# Remodelling a nanobody against a CARD domain-containing protein

The starting design was a 125-residue nanobody, modelled against a helical face and a terminal loop of a CARD domain-containing protein from Hyloidea. All structures and binding effects described here were computed, and none was measured in the laboratory.

Target sequence: MGNKARGELKGFRLQLVERCSEPLIKGLIDELIDEKILSDAEMETIIQGNALRADKCRLLIDIVIGKGDKSCNKLLQKIREKDPALSEDLGITDNPKNNNNSTLDLIGSSEPQSFFMA

Starting nanobody: QVQLVESGGGLVQAGGSLRLACIASGRTSGVKVMAWFRQAPGKEREFVAAIVAETDGEYYGESVKGRFTISRDNAKNTVYLQMNRLKPEDTAVYFCAAGSDIVAILRGLDANTFWGQGTQVTVSS

The predicted pose of the binder on its target:
């Protein structure tokens, strides 16, 4: 599963940014702090640095993507738990079955390692 | 370990446009975020814009939203800042910055951030 959740979260990013409610965003942040995935400083940057709900959501997702596949999987799990209706609408499911074999999913390799993948 | 070279600064009249470029070289494998900051004389350095490589997420300071656009060209290891509808208060030295963490960039933290030398932008009224 190496980068599967990360790829899934990237795929849902646009619609999550458009549709996550403020209460959902705050609830997700609370859960990720409890899981020690987010720090208080990151929470403050998300909440206090962004007046608009969409901007908060965008930054939350980008922070979690930058923390790696395990963190992405946890965020997707918490979204399914806290907003099952949104998850159903977007197709965010527990385990859509397949896996890519991540072994060489070409890894997201081309994406995550440097800013310029040249 | 990362070198950043800015270009494109200059003198322009209010209402005009400029495009800054920042070319990154060296050990860029850990760079996940590129950003622009600016500093006017006597003021603290101010965040202008950032782009996150993995998601192309774009972030803007409030004073430039709607007028400035950050973008990148991976083939040239270059990040751009298109500045439109420039105002005299946009006058500053503009710095390219590179780091691995979007929150550190947005908070302006120096410790894990690489900086270019800066390019002067002057907007005459």
């Amino acid at each position: 599963m190496g980068n599967k959740a990360r790829g899934e979260l990237k795929g849902f990013r646009l619609q999550l940014v458009e549709r996550c409610s403020e209460p959902l965003i705050k609830g997700l942040i609370d859960e990720l702090i409890d899981e020690k995935i987010l720090s208080d400083a990151e929470m403050e940057t998300i909440i206090q640095g962004n007046a608009l709900r969409a901007d908060k959501c965008r930054l939350l997702i980008d922070i979690v993507i930058g923390k790696g596949d395990k963190s992405c999987n946890k965020l997707l799990q918490k979204i399914r738990e806290k907003d099952p209706a949104l998850s159903e609408d977007l197709g965010i499911t527990d385990n859509p079955k397949n896996n890519n074999n991540s072994t060489l999913d070409l890894i997201g390799s081309s994406e995550p390692q440097s800013f310029f993948m040249a | 370990q990362v070198q950043l070279v800015e270009s494109g600064g200059g003198l322009v009249q209010a209402g005009g446009s400029l495009r800054l470029a920042c070319i990154a070289s060296g050990r860029t494998s850990g760079v996940k975020v590129m950003a622009w900051f600016r500093q006017a004389p006597g003021k603290e350095r101010e965040f202008v814009a950032a782009i996150v490589a993995e998601t192309d997420g774009e972030y803007y300071g409030e004073s430039v939203k709607g007028r400035f656009t950050i973008s990148r060209d991976n083939a040239k290891n270059t990040v751009y800042l298109q500045m439109n509808r420039l105002k005299p208060e946009d006058t500053a030295v503009y710095f390219c910055a590179a780091g691995s963490d979007i929150v550190a960039i947005l908070r302006g933290l120096d410790a894990n951030t690489f900086w270019g030398q800066g390019t002067q932008v002057t907007v005459s009224s």

Residues are numbered sequentially along each chain, without an antibody numbering scheme. In CDR2, Glu54 formed a salt bridge with target Arg6, while Thr55 and Tyr59 hydrogen-bonded to target Asp62. In CDR3, Ile102, Val103 and Leu106 covered a patch formed by target Glu42, Thr45, Leu59 and Ile63. The target's loop laid Phe115 and Phe116 against CDR1, CDR2 and the nearby framework.

Each mutant was built on, and compared with, the best design so far, called the baseline. All replacements were in the nanobody.

## Tyr59Thr

Tyr59, in CDR2, packed on target Leu59 and hydrogen-bonded to target Asp62 and the Arg58 backbone. Replacing it with threonine appeared to compromise predicted binding severely.

Thr59 only grazed target Asn50, and the nanobody's Ile102 also lost its packing on target Leu59. Threonine keeps a hydroxyl, but probably holds it too close to the backbone to reach the tyrosine's partners.

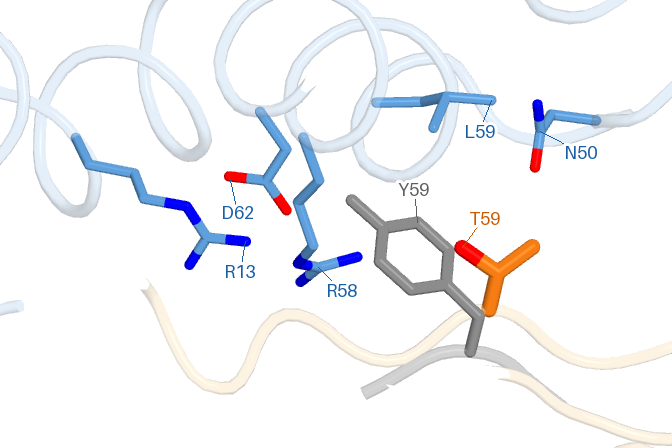
Tyr59Thr, with the old side chain gray, the new one orange, and target residues including Arg58, Leu59 and Asp62 blue. In every panel, a dashed line is a polar contact in that particular model; the description keeps to bonds found in a majority of the models.

## Gly30Ala/Lys32His

In CDR1, Gly30 had no steady contact, and Lys32 only brushed target Gly66 and Phe115. The double replacement was predicted to reduce affinity.

Neither new residue engaged the target consistently. The pose shifted, and the nanobody's Ala24, Met34 and Ala53 lost packing on the loop phenylalanines. Either replacement could have disturbed CDR1, so the pair shares the blame.

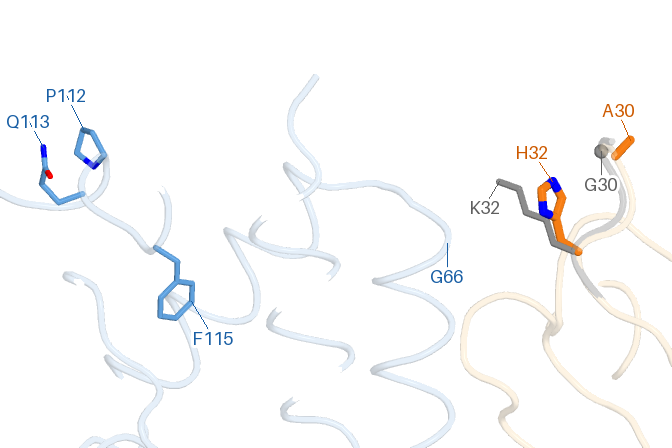
Gly30Ala and Lys32His, shown with target Gly66, Pro112, Gln113 and Phe115.

## Ser29Trp/Val52Leu

Ser29 in CDR1 lay at the edge of target Gln113 and Ser114, and Val52 in CDR2 made glancing contact with target Asp62 and Phe115. With both enlarged, modelled affinity decreased.

Trp29 packed on target Ala118, Leu52 on Asp62, and the nanobody's Thr28 on Phe116. These added contacts do not explain the loss.

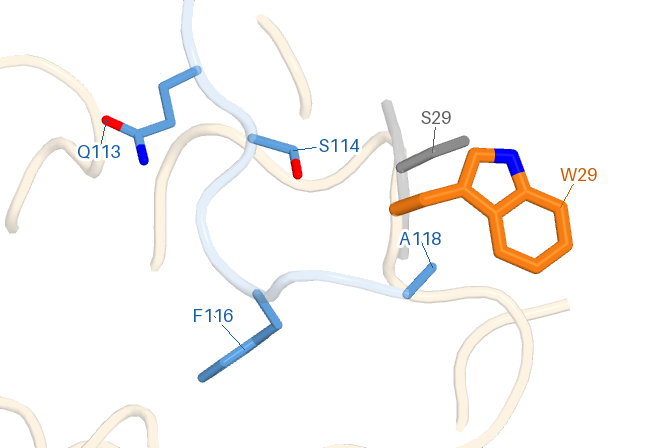
Ser29Trp, shown with target Gln113, Ser114, Phe116 and Ala118.

## Ala53Phe/Leu106Thr

Ala53 in CDR2 packed on target Phe115, and Leu106 in CDR3 on target Thr45 and Leu59. Against the baseline, the computed outcome for this pair was a loss.

Phe53 found no steady partner, and Thr106 scarcely reached target Thr45. The pose moved, costing framework Arg72 and Asn77 their packing on the loop phenylalanines. The ring may have been too bulky, the threonine too short and polar, or both.

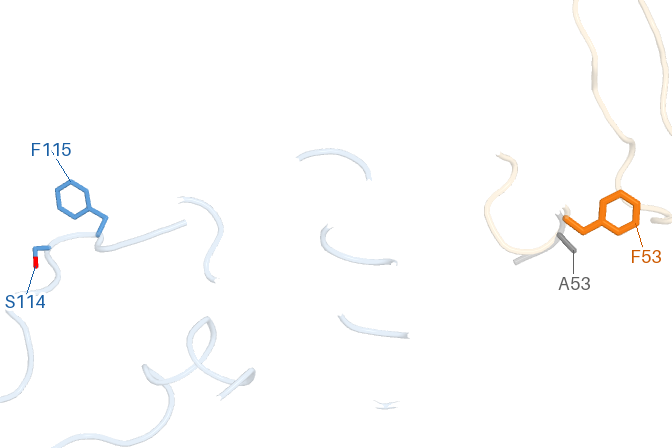
Ala53Phe, shown with target Ser114 and Phe115.

## Ala53Val/Val103Ile

This mutant enlarged both Ala53, against target Phe115, and CDR3's Val103, which rested on target Glu42, Thr45 and Ile63. Predicted binding worsened.

Val53 packed on target Phe116 instead, while Ile103 kept the valine's partners. The nanobody's Lys32 gained a hydrogen bond to the target Gly66 backbone, but Arg72 lost packing on target Phe115 and Leu106 on Thr45. The extra bulk may have nudged neighbouring side chains away.

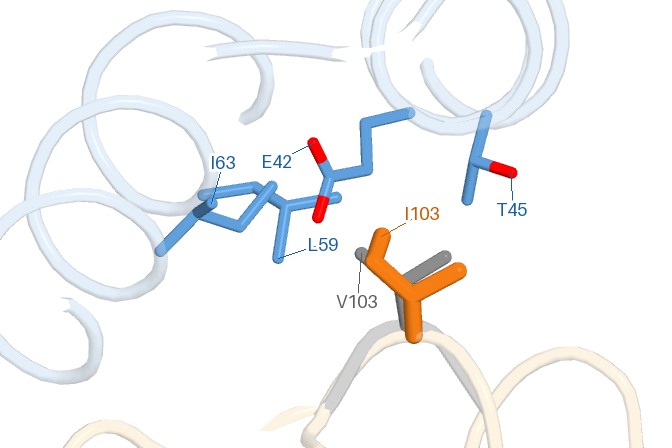
Val103Ile, shown with target Glu42, Thr45, Leu59 and Ile63.

## Ala53Val

Here valine alone replaced Ala53, the neighbour of target Phe115. It appeared roughly neutral for predicted binding.

Val53 had no steady contact in a shifted pose. The nanobody's Val52 settled onto target Asp62, while Ala24, Met34 and Arg72 lost packing on the loop phenylalanines. Since valine was tolerated, the preceding loss probably came from Ile103, alone or in combination with it.

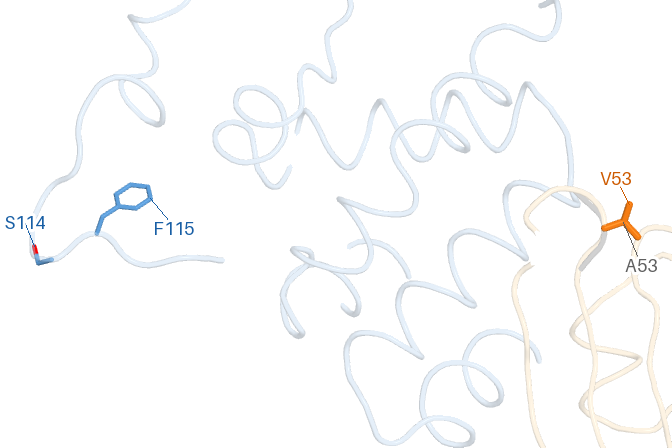
Ala53Val, shown with target Ser114 and Phe115.

## Val31Tyr/Thr55Ser

Val31 in CDR1 packed on target Phe115 and shared a backbone hydrogen bond with it. Thr55 packed on target Arg13, Asp62 and Ile65, besides hydrogen-bonding to Asp62. The calculation classed the two replacements together as affinity-reducing.

Tyr31 lost both interactions and merely skimmed target Phe116. Ser55 kept the hydrogen bond but packed only on Arg13, as might be expected without threonine's methyl group. Either loss could account for the result.

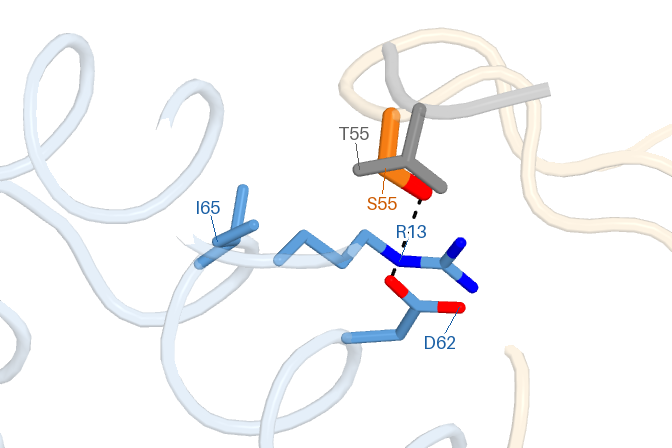
Thr55Ser, shown with target Arg13, Asp62 and Ile65.

## Gly57Arg

Gly57 in CDR2 was in marginal contact with target Arg13 and Asp62. With arginine there, predicted affinity fell sharply.

The complex could not be placed reliably, so no new contacts can be described. A long cationic side chain may have been crowded or repelled near target Arg13, or the loop may need glycine's backbone freedom.

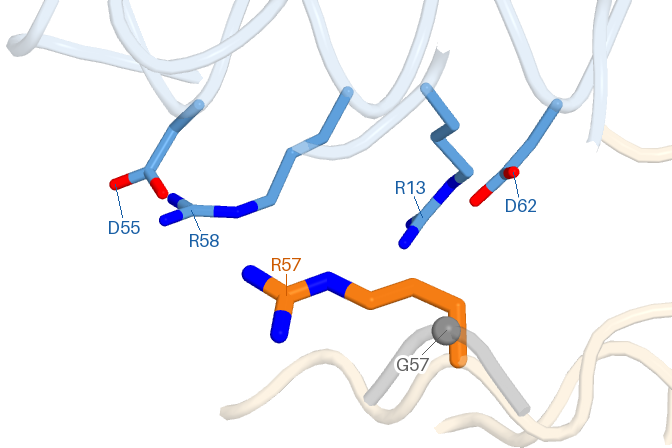
Gly57Arg, shown with target Arg13, Asp55, Arg58 and Asp62.

## Arg107Val

Arg107 in CDR3 lightly touched target Ala41 and Thr45. Exchanging it for valine produced a loss in modelled binding relative to the baseline.

Val107 kept only a faint contact with Thr45, and neighbouring Leu106 stopped packing on that target residue. The arginine may have supported the loop's shape, or supplied useful positive charge near target Glu42 and Glu44.

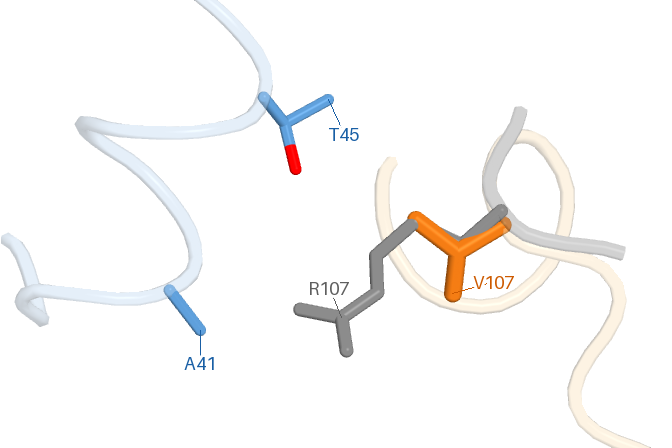
Arg107Val, shown with target Ala41 and Thr45.

## Ala53Leu/Leu106Ile

These replacements returned to Ala53, on target Phe115, and Leu106, on target Thr45 and Leu59. Predicted binding improved, and the mutant became the baseline.

Leu53 packed on both target Phe115 and Phe116, while Ile106 preserved the leucine's contacts. The nanobody's Thr28 gained packing and a hydrogen bond to the backbone of Phe116, although Asn77 lost its packing there. Leucine may offer more reach than valine and more adaptability than phenylalanine, but neither replacement was tested alone, so the credit belongs to the pair.

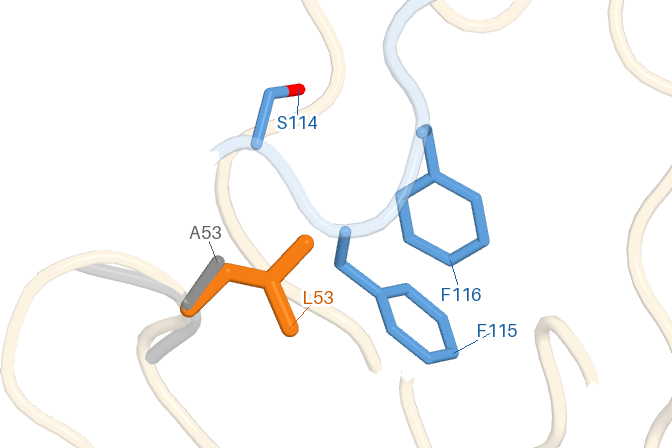
Ala53Leu, shown with target Ser114, Phe115 and Phe116.

## Glu54Asp/Val103Asp

In this baseline, Glu54 formed salt bridges with target Arg6 and Lys10 and packed on Lys10 and Ile65. Val103 still rested on target Glu42, Thr45 and Ile63. Two aspartates appeared to weaken predicted binding drastically.

No trustworthy pose emerged. The shorter Asp54 may have fallen short of its basic partners, and Asp103 would put negative charge beside target Glu42 and hydrophobic Ile63. Their contributions cannot be separated.

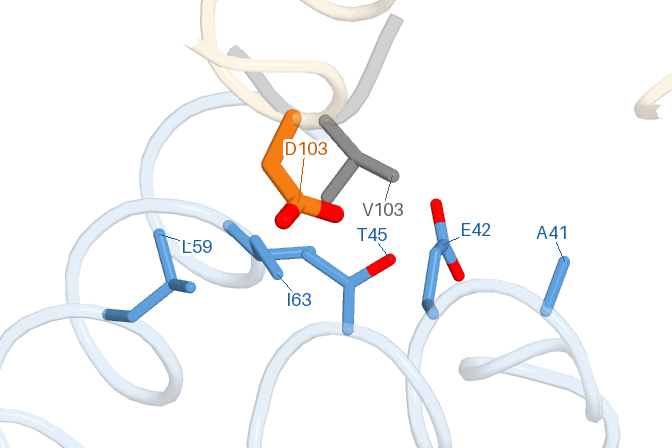
Val103Asp, shown with target Ala41, Glu42, Thr45, Leu59 and Ile63.

## Lys32Tyr

Lys32 in CDR1 now had only a passing contact with target Gly66. Tyrosine was predicted to enhance affinity, and it joined Leu53 and Ile106 in the baseline.

Tyr32 packed on target Ile65 and Gly66 and hydrogen-bonded to the backbones of Asp62 and Gly66. Glycine leaves the helix backbone exposed, which plausibly suits a flat ring tipped with a hydroxyl. Elsewhere, the nanobody's Glu54 gained a backbone hydrogen bond with target Lys10 and Ile102 packed on target Ile63, while Thr28 and Met34 let go of Phe116.

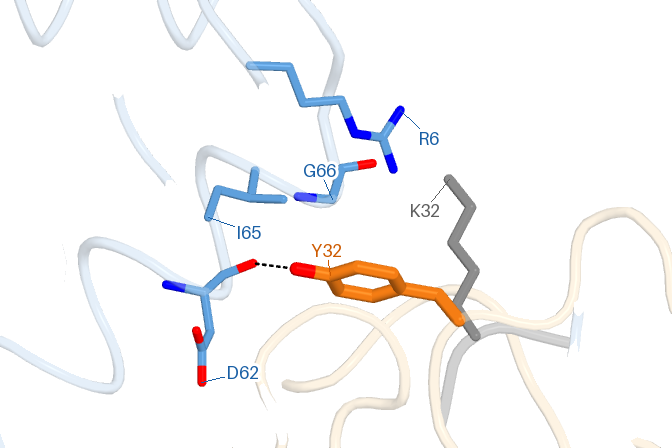
Lys32Tyr, shown with target Arg6, Asp62, Ile65 and Gly66.

## Tyr32Gln

Glutamine next replaced Tyr32, with its packing on target Ile65 and Gly66 and its hydrogen bonds to the helix backbone. Computed affinity decreased, so tyrosine stayed.

Gln32 hardly reached Gly66, and the nanobody's Val52 lost packing on target Asp62. Gains elsewhere, including a salt bridge from Glu54 to target Lys10, did not compensate. A flexible polar side chain apparently could not stand in for tyrosine's combination of reach, ring and hydroxyl.

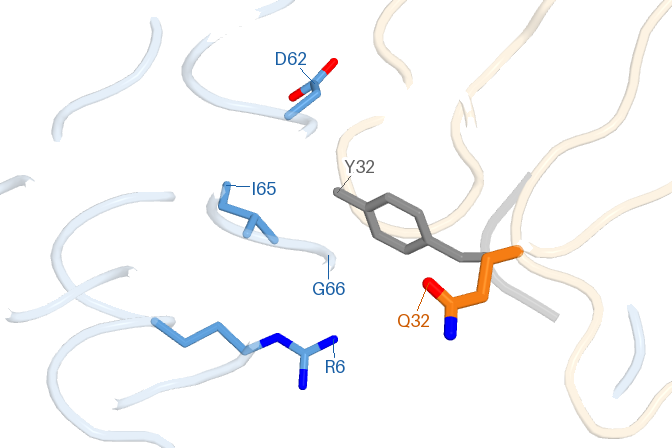
Tyr32Gln, shown with target Arg6, Asp62, Ile65 and Gly66.

## Val103Ala

This replacement trimmed Val103 where it met target Glu42, Thr45 and Ile63. The predicted outcome was a wash, and the baseline kept valine.

Ala103 packed only on Ile63, while the nanobody's Met34 regained target Phe116. Valine's contacts with Glu42 and Thr45 seemingly contributed little, or their loss was offset.

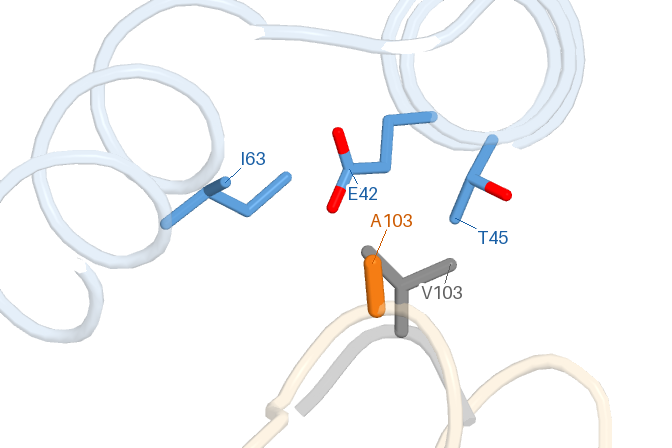
Val103Ala, shown with target Glu42, Thr45 and Ile63.

## Val103Tyr

Tyrosine then replaced Val103 on the same patch of target Glu42, Thr45 and Ile63. Modelled binding worsened.

Tyr103 retained those partners and added target Ala41, and the nanobody's Ile102 picked up target Asp62. The contacts alone do not explain the decline, though the earlier isoleucine and alanine results suggest that this site tolerates shrinking better than growth.

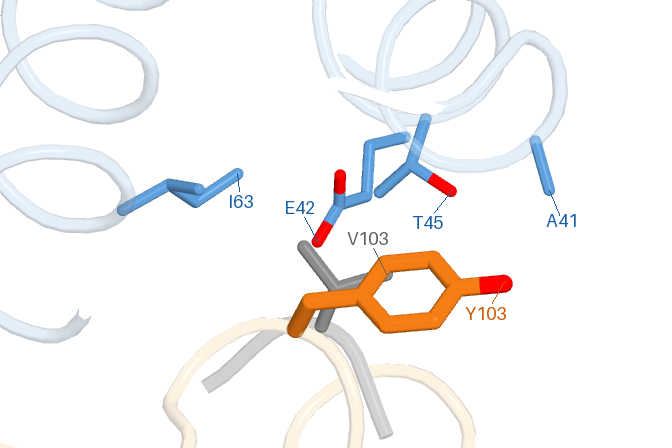
Val103Tyr, shown with target Ala41, Glu42, Thr45 and Ile63.

## The final design and what the target wants

The best design carried Lys32Tyr/Ala53Leu/Leu106Ile. It was predicted to bind far better than the start, with a confidently modelled interface.

Final nanobody: QVQLVESGGGLVQAGGSLRLACIASGRTSGVYVMAWFRQAPGKEREFVAAIVLETDGEYYGESVKGRFTISRDNAKNTVYLQMNRLKPEDTAVYFCAAGSDIVAIIRGLDANTFWGQGTQVTVSS

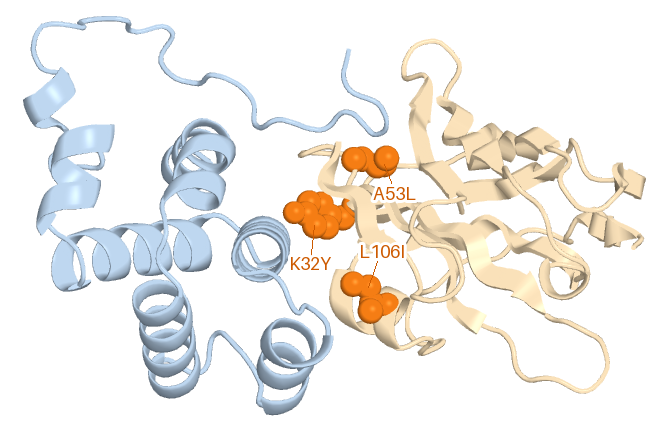
The final complex, with the target pale blue, the nanobody pale orange, and side chains differing from the start as orange spheres.

The predictions favor a binder anchored on the target helix running from Arg58 to Gly66. Tyrosines at nanobody positions 32 and 59 had the clearest support, each combining packing with hydrogen bonds. Between them, Thr55 hydrogen-bonded to target Asp62 and Glu54 paired with target Arg6; both look worth keeping, although each was changed only in a double mutant.

Around that anchor, the models favor aliphatic side chains of moderate size: Leu53 against target Phe116, and Ile102 and Ile106 against target Leu59, with valine or alanine at 103 against target Ile63. They also favor retaining Gly57, and Arg107, which ended up hydrogen-bonded to the target Ala41 backbone.

The predictions argue against shortening either tyrosine, placing arginine at 57, enlarging position 103, or introducing aspartates at 54 and 103 together. Extra contacts alone were a poor guide, since several mutants gained them and still lost predicted affinity.